Designing a minibinder against TonB

The target is the energy transducer TonB from Sphingomonadaceae: MMKARHYYLSAIAALGALGIASPGQAADAAFEAKVVKLVTAFYSYPRSAELRQEEGRARVRIVIAGSGKPVSIELVESTGSQILDREAVRIPTKVGTYPAPPGGSAYTIIVPIRWKIS

The starting design is a minibinder of 87 residues: MSEEERLIKEFKENHAKASELKDLIMEKLAEDPEYKKNPEVQKLSEEAERLRSQIAHAYADDKYKEAIELQKKLIETYKKILEIVGQ

The two are predicted to dock like this:
């Protein structure tokens, strides 16, 4: 069985919604959790980076159209590793199609992805 | 391995298989772009898009068995496209 790899989700977006949730903010938080769940499903540690003990945290901005199609995926915080940075963009791309955002219009989310040797 | 862990593993395996088929379809369409105009290829491609959306919703809602069944339909749809464009 492959050893699980850590990834880290930014609590900023999710935790910030607690305690002041309006119906729109609750729907946003639920949608963001679904996006994170899908990104988590496709997390991988590139073998070359793992063998070199490269670690880091990326932040990736994903713009999701009302249809669920990702129309922009942009690295906004580098891990310091070219290999991990490439993987940080590849993971949300590999998800393919996301759930449709609330409200039916484009939705922007920033997702952190962390690689740590455990 | 828990039932859930087994289902998530199966989901990931099916996702990889579907991705391989999609990549092959894209390769064939790059080799012969006239297939993009084929009405049956267009119909099957639209069906694949609908299935991908349904799979995303099912997985995100923890409906793993449903997501896996939809993945099987997606793989079947991709194979039908390949039967056309692989000629």
């Amino acid at each position: 069985m492959m050893k699980a790899r850590h990834y880290y989700l930014s609590a900023i977006a999710a935790l910030g919604a607690l305690g002041i949730a309006s119906p729109g903010q609750a729907a946003d938080a639920a949608f963001e959790a679904k996006v994170v769940k899908l990104v988590t499903a496709f997390y991988s540690y590139p073998r070359s980076a793992e063998l070199r003990q490269e670690e880091g945290r990326a932040r990736v901005r994903i713009v999701i159209a009302g249809s669920g199609k990702p129309v922009s995926i942009e690295l906004v915080e580098s891990t310091g590793s070219q290999i991990l940075d490439r993987e940080a963009v590849r993971i949300p791309t590999k998800v393919g199609t996301y759930p449709a955002p609330p409200g039916g219009s484009a939705y922007t989310i920033i997702v952190p992805i962390r690689w740590k040797i455990s | 391995m828990s039932e859930e862990e087994r289902l998530i593993k199966e989901f990931k395996e099916n996702h990889a298989k579907a991705s391989e088929l999609k990549d092959l379809i894209m390769e064939k369409l790059a080799e012969d772009p006239e297939y993009k105009k084929n009405p049956e290829v267009q119909k099957l491609s639209e069906e694949a898009e609908r299935l991908r959306s349904q799979i995303a919703h099912a997985y995100a809602d923890d409906k793993y068995k449903e997501a896996i069944e939809l993945q099987k339909k997606l793989i079947e749809t991709y194979k039908k496209i390949l039967e056309i464009v692989g000629q």

Every structure here is a computed model of binder and target, and every binding outcome is predicted from those models rather than measured.

Step 1 makes the substitution L24K in the starting design, our first template. Binder Leu24 sits in helix 1 and has no lasting contact with the target. Would you label this variant a gain, a loss or neutral for binding?

Prediction: Neutral. Lys24 does not engage the target either, which probably explains the indifference. The template keeps Leu24.

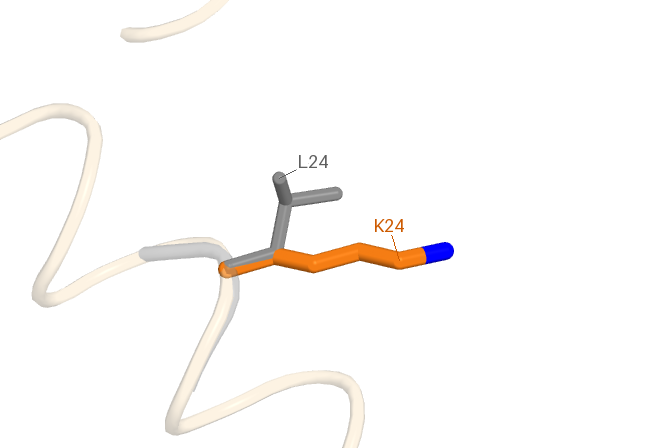
L24K, with the old side chain gray and the new one orange; target residues are blue in close-ups, but none is near enough to appear here. Here and below, any dashes link polar atoms that lie close in one sampled model; the text counts only contacts that most of the models share.

Step 2 pairs A56L with Y64S. Binder Ala56, in helix 3, rests against target Tyr98, while Tyr64, in helix 4, lies against target Lys37 and hydrogen-bonds to it. Does the pair affect binding?

Prediction: It seems to, and binding weakens greatly. The binder finds no reliable placement. Leucine may crowd the interface, or serine may fall short of Lys37, but we cannot separate the two. Neither is kept.

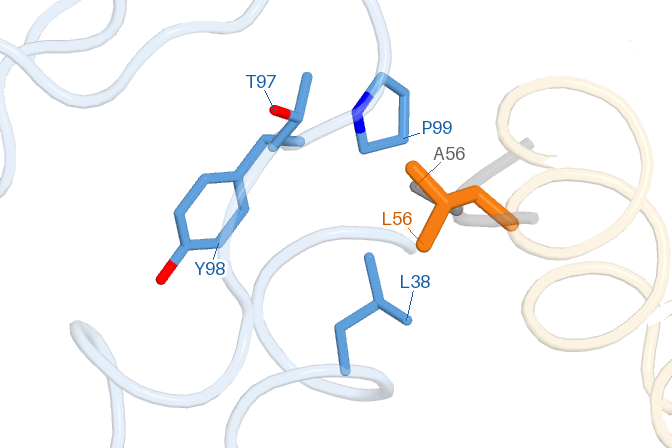
A56L beside target Leu38, Thr97, Tyr98 and Pro99.

Step 3 is S53T. Binder Ser53, in helix 3, only grazes target Thr97. Relative to the template, should an added methyl group raise or lower binding?

Prediction: Lower it, most likely, and by a lot. The modeled complex becomes uncertain. Threonine branches right beside the backbone, so this spot may have little room to spare. Ser53 stays.

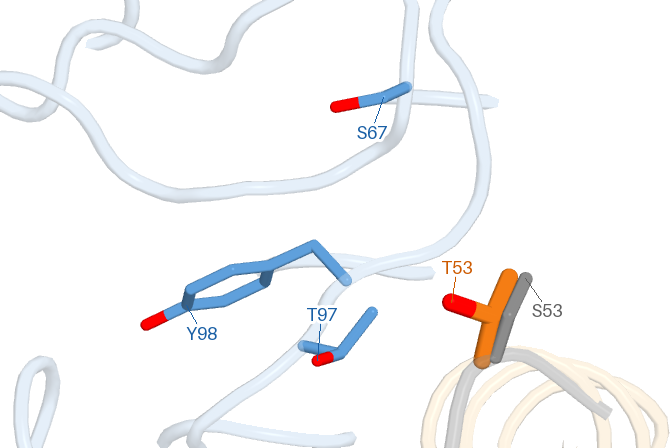
S53T with target Ser67, Thr97 and Tyr98.

Step 4 tries A56D, placing a carboxylate where the binder's alanine meets target Tyr98. If this variant were made, would it lose grip on the target?

Prediction: Yes, its grip would loosen. No dependable binding arrangement emerges. A plausible reason is the cost of stripping water from a charged group in a largely nonpolar patch. The template retains Ala56.

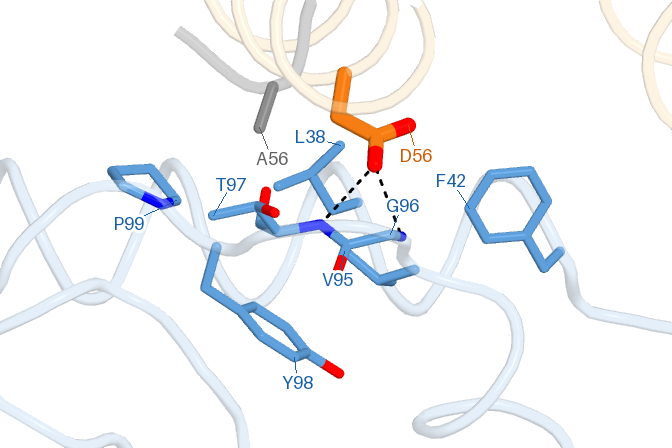
A56D among target residues including Leu38, Phe42, Val95, Tyr98 and Pro99.

Step 5 is R52A, in helix 3, where the binder's long, positively charged Arg52 just brushes target Thr97. With alanine there, is binding tightened or loosened?

Prediction: Tightened, by the look of it, and greatly. Ala52 now packs against Thr97. Its methyl group probably lets the helix settle close to a surface that arginine fits awkwardly. The R52A variant becomes the template.

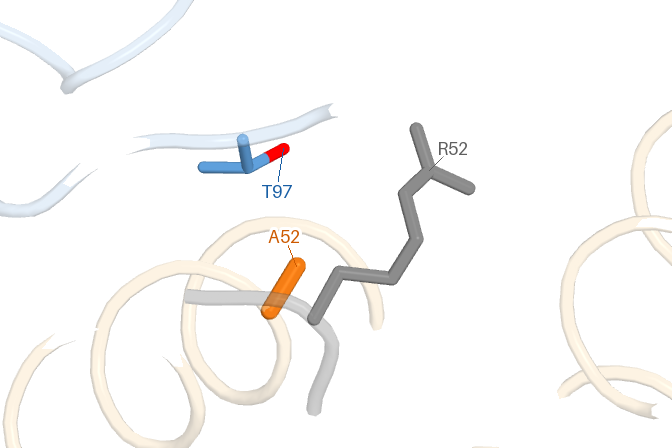
R52A next to target Thr97.

Step 6 makes Y64N. In the template, binder Tyr64 hydrogen-bonds to target Lys37, and asparagine can form hydrogen bonds too. Is this a gain, a loss or neutral?

Prediction: A large loss. The binder can no longer be placed with confidence. Asparagine likely lacks the reach and broad surface of the tyrosine ring, so polarity alone seems insufficient. Tyr64 remains.

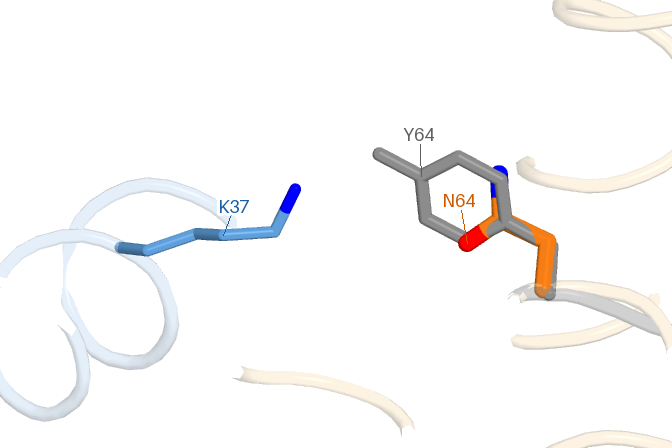
Y64N with target Lys37.

Step 7 combines K12L and S53D. Binder Lys12, in helix 1, lies against target Ala41 and hydrogen-bonds to its backbone. Binder Ser53 lightly touches target Ser67, Thr97, Tyr98 and Ala100. Do these substitutions affect binding?

Prediction: They seem to, and it weakens sharply. The binder adopts a different pose, with Leu12 skimming target Thr40 and Asp53 skimming target Val95. Leucine's side chain cannot donate a hydrogen bond, and aspartate brings charge into close quarters; either could be responsible. The template is unchanged.

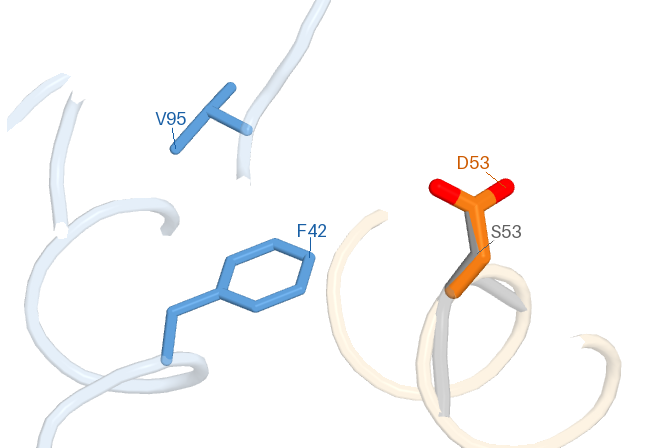
S53D with target Phe42 and Val95.

Step 8 is D62N, in the loop between binder helices 3 and 4. Asp62 forms a salt bridge with target Lys37. Would its neutral counterpart be expected to raise or lower binding?

Prediction: Raise it, most likely. Asn62 holds Lys37 through a hydrogen bond instead. The contacts alone do not explain why that is better, though less negative charge beside binder Asp61 might help. D62N joins R52A in the template.

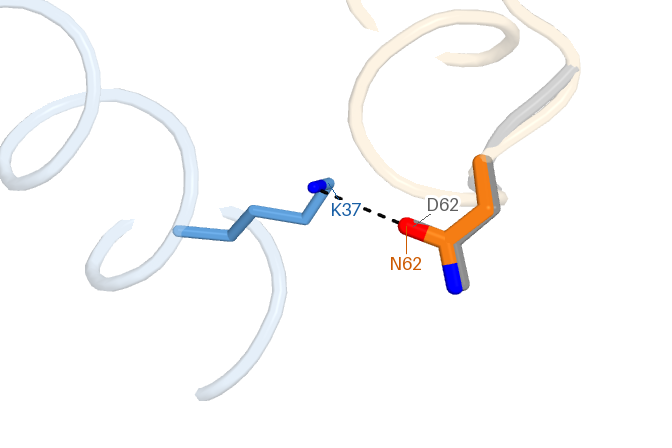
D62N beside target Lys37.

Step 9 brings K12S together with S53P. Binder Lys12 still bonds to and rests on target Ala41, and binder Ser53 skirts target Ser67 and the loop from Thr97 to Ala100. Would this variant lose its grip?

Prediction: Yes, its grip would loosen greatly. The binder docks differently, with Ser12 finding no steady partner and Pro53 just reaching target Phe42. Serine may be too short to replace lysine, and proline may distort helix 3, but their effects are entangled. Both are dropped.

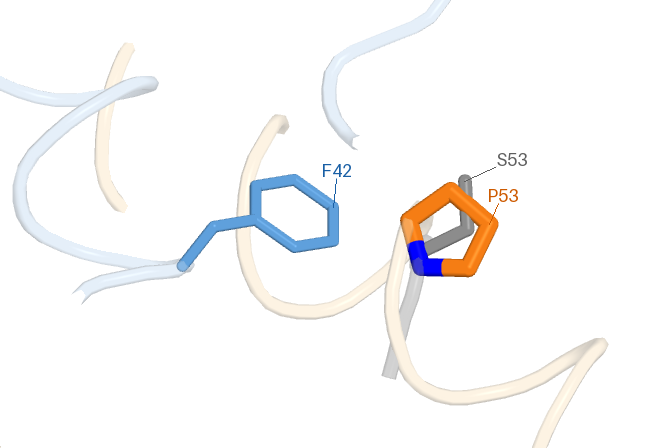
S53P with target Phe42.

Step 10 makes A52R, returning arginine to where binder Ala52 packs against target Thr97. Is binding tightened or loosened?

Prediction: Loosened, by the look of it. Arg52 hydrogen-bonds to Thr97, and binder Tyr64 gains packing against target Lys37, yet the design fares worse. As in step 5, alanine's close fit seems worth more than anything the long side chain adds. Ala52 stays.

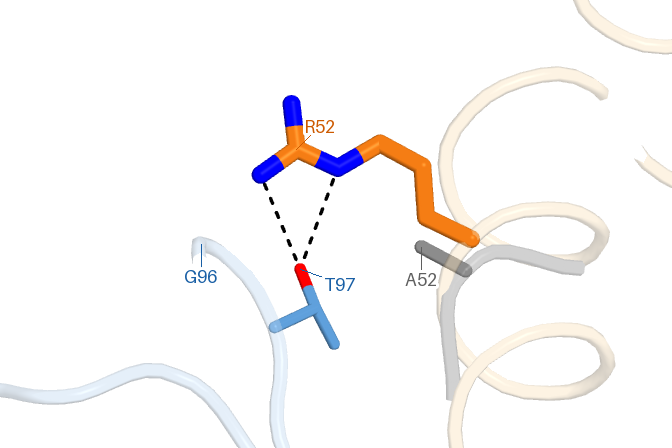
A52R near target Gly96 and Thr97.

Step 11 changes two neighbors in helix 1, with F11V and K12E. Binder Phe11 makes only glancing contact with target Phe42, while Lys12 has its packing and backbone hydrogen bond at target Ala41. Gain, loss or neutral?

Prediction: A large loss. The model offers no trustworthy docking. Glutamate reverses the charge and cannot donate to a backbone carbonyl, although losing the Phe11 ring could also unsettle the binder's own packing. Neither is carried forward.

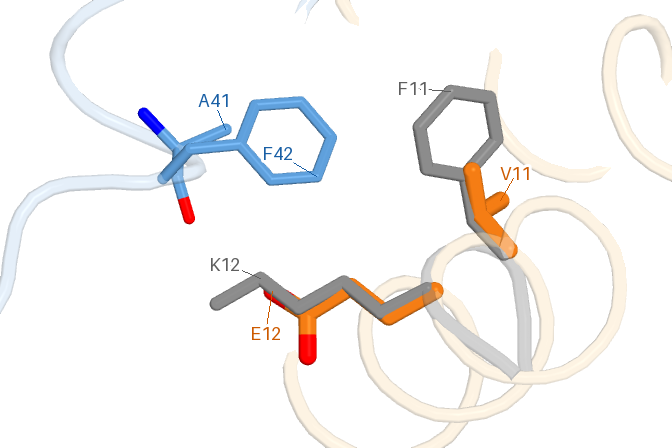
F11V and K12E with target Ala41 and Phe42.

Step 12 tries K12F alone, putting an aromatic ring in place of the binder lysine that lies on target Ala41 and bonds to its backbone. Does that affect binding?

Prediction: It seems to, with binding much weaker. The binder's position becomes uncertain, and here the effect belongs to position 12 alone. Phenylalanine offers nonpolar surface but no side-chain donor, suggesting that lysine's amino group, on its long flexible arm, matters. The template keeps Lys12.

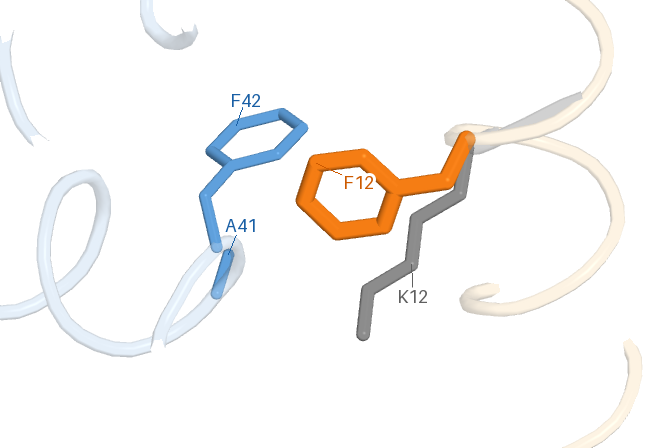
K12F beside target Ala41 and Phe42.

Step 13 couples H15F with N62E. Binder His15, in helix 1, nestles against target Phe42 and Val95 and hydrogen-bonds to the backbone of target Lys94. Binder Asn62 bonds to target Lys37. Should the pair raise or lower binding?

Prediction: Lower it, most likely, and steeply. No convincing complex results. Phenylalanine keeps a ring but forfeits histidine's hydrogen bond, while glutamate returns negative charge to the loop on a longer side chain. Either may contribute, and the template stands.

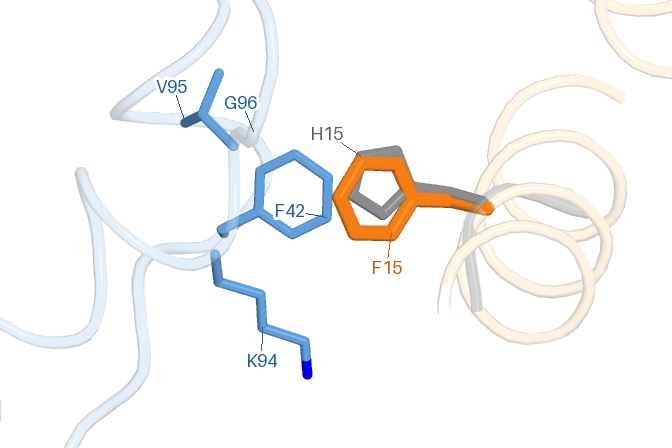
H15F with target Phe42, Lys94, Val95 and Gly96.

Step 14 is A52V, a modest enlargement of the binder alanine that sits against target Thr97. If it were made, would this variant lose grip?

Prediction: Yes, and by a wide margin. The binder shifts, bringing Val52 and Ala56 onto target Phe42 and His57 onto target Leu38. Binder Lys12 loses its hold on target Ala41, and His15 trades the backbone of target Lys94 for that of Tyr43. Branched valine probably cannot fit where alanine does. Ala52 is retained.

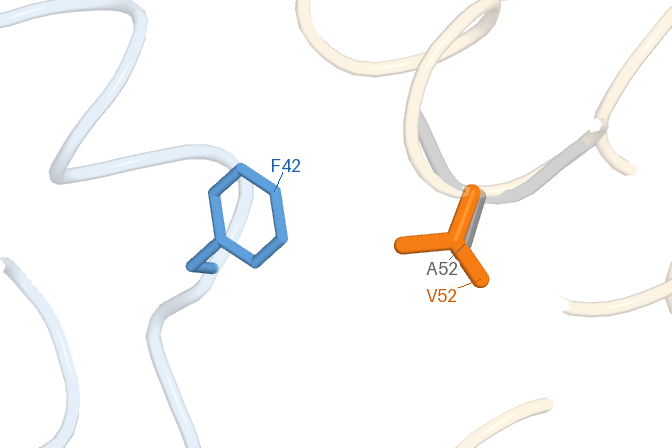
A52V with target Phe42.

Step 15 combines H57S and E83K. Binder His57, in helix 3, leans on target Pro99 and hydrogen-bonds to the backbone of target Ala100. Binder Glu83, in helix 4, has no regular target contact. Is binding tightened or loosened?

Prediction: Tightened, by the look of it. Ser57 only grazes Pro99 and Lys83 has no steady partner on the target, but binder Ser53 now hydrogen-bonds to the backbone of target Tyr98 and Ala100. A smaller residue at 57 may let Ser53 approach that loop, although we cannot exclude a contribution from the charge reversal at 83. Both substitutions enter the template.

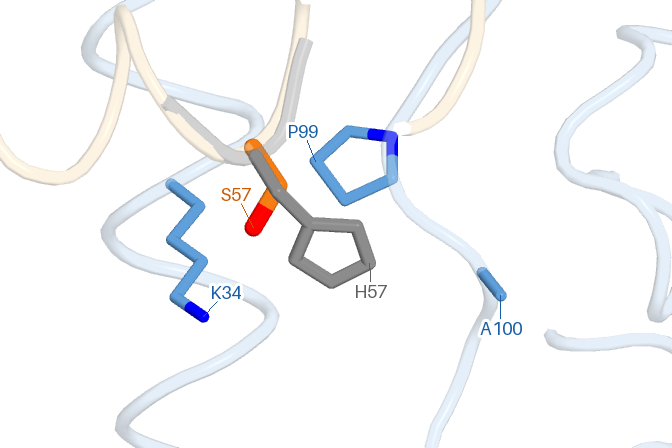
H57S near target Lys34, Pro99 and Ala100.

Step 16 makes A52I, offering more hydrophobic surface where binder Ala52 meets target Thr97. Would you call it a gain, a loss or neutral?

Prediction: A large loss. Ile52 still packs against Thr97, and binder His15 gains a hydrogen bond to the backbone of target Val95, but binder Ser53 loses its bonds to target Tyr98 and Ala100. The extra bulk probably props helix 3 away from the loop. The substitution is discarded.

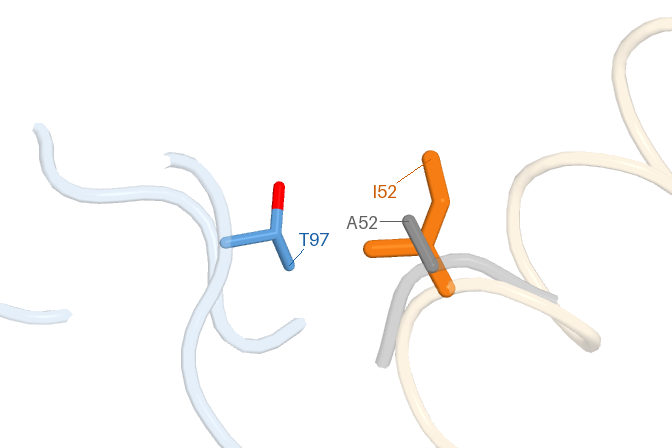
A52I next to target Thr97.

The best design overall is the template from step 15, carrying R52A, H57S, D62N and E83K. It is predicted to bind far better than the starting design, and its interface is modeled with confidence. Its sequence is: MSEEERLIKEFKENHAKASELKDLIMEKLAEDPEYKKNPEVQKLSEEAERLASQIASAYADNKYKEAIELQKKLIETYKKILKIVGQ

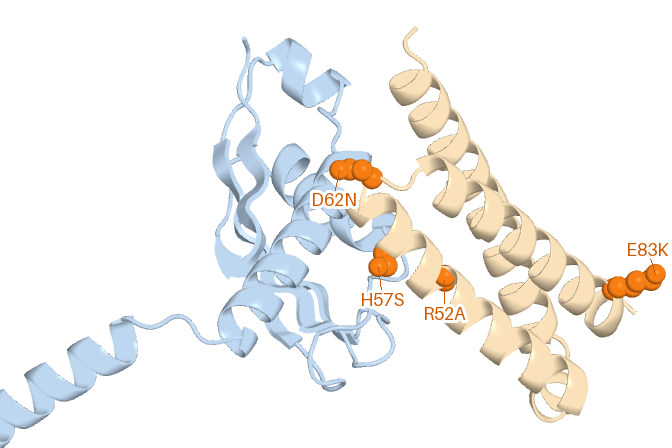
The whole final complex, with the target pale blue, the binder pale orange and the side chains that differ from the start as orange spheres.

What, then, does this target want from a binder? Along the target loop from Thr97 to Ala100, the predictions favor small side chains on helix 3. Binder Ala52 fits against Thr97, Ser53 bonds to the loop's backbone, and Ala56 packs among target Leu38, Tyr98 and Pro99. Serine at binder position 57 is also favored, at least in company with Lys83.

Around that close fit, the predictions favor side chains that supply a hydrogen bond at a suitable reach: binder Lys12 to the backbone of target Ala41, and binder Tyr64 and neutral Asn62 to target Lys37. Binder His15 bonds to the backbone of target Lys94 while resting on Phe42 and Val95, though it is never changed alone. The final model also has binder Tyr59 against target Lys37, Leu38 and Ala41, binder Ala60 and Asp61 meeting target Lys34 through packing and a salt bridge respectively, and binder Glu49 bonding to target Ser67. No step tests those positions.

The predictions disfavor long or branched residues at binder position 52, threonine at 53, aspartate at 56, and the tested replacements for Lys12 and Tyr64. Above all, they favor letting helix 3 lie close to the target, even where a larger side chain could offer a contact of its own.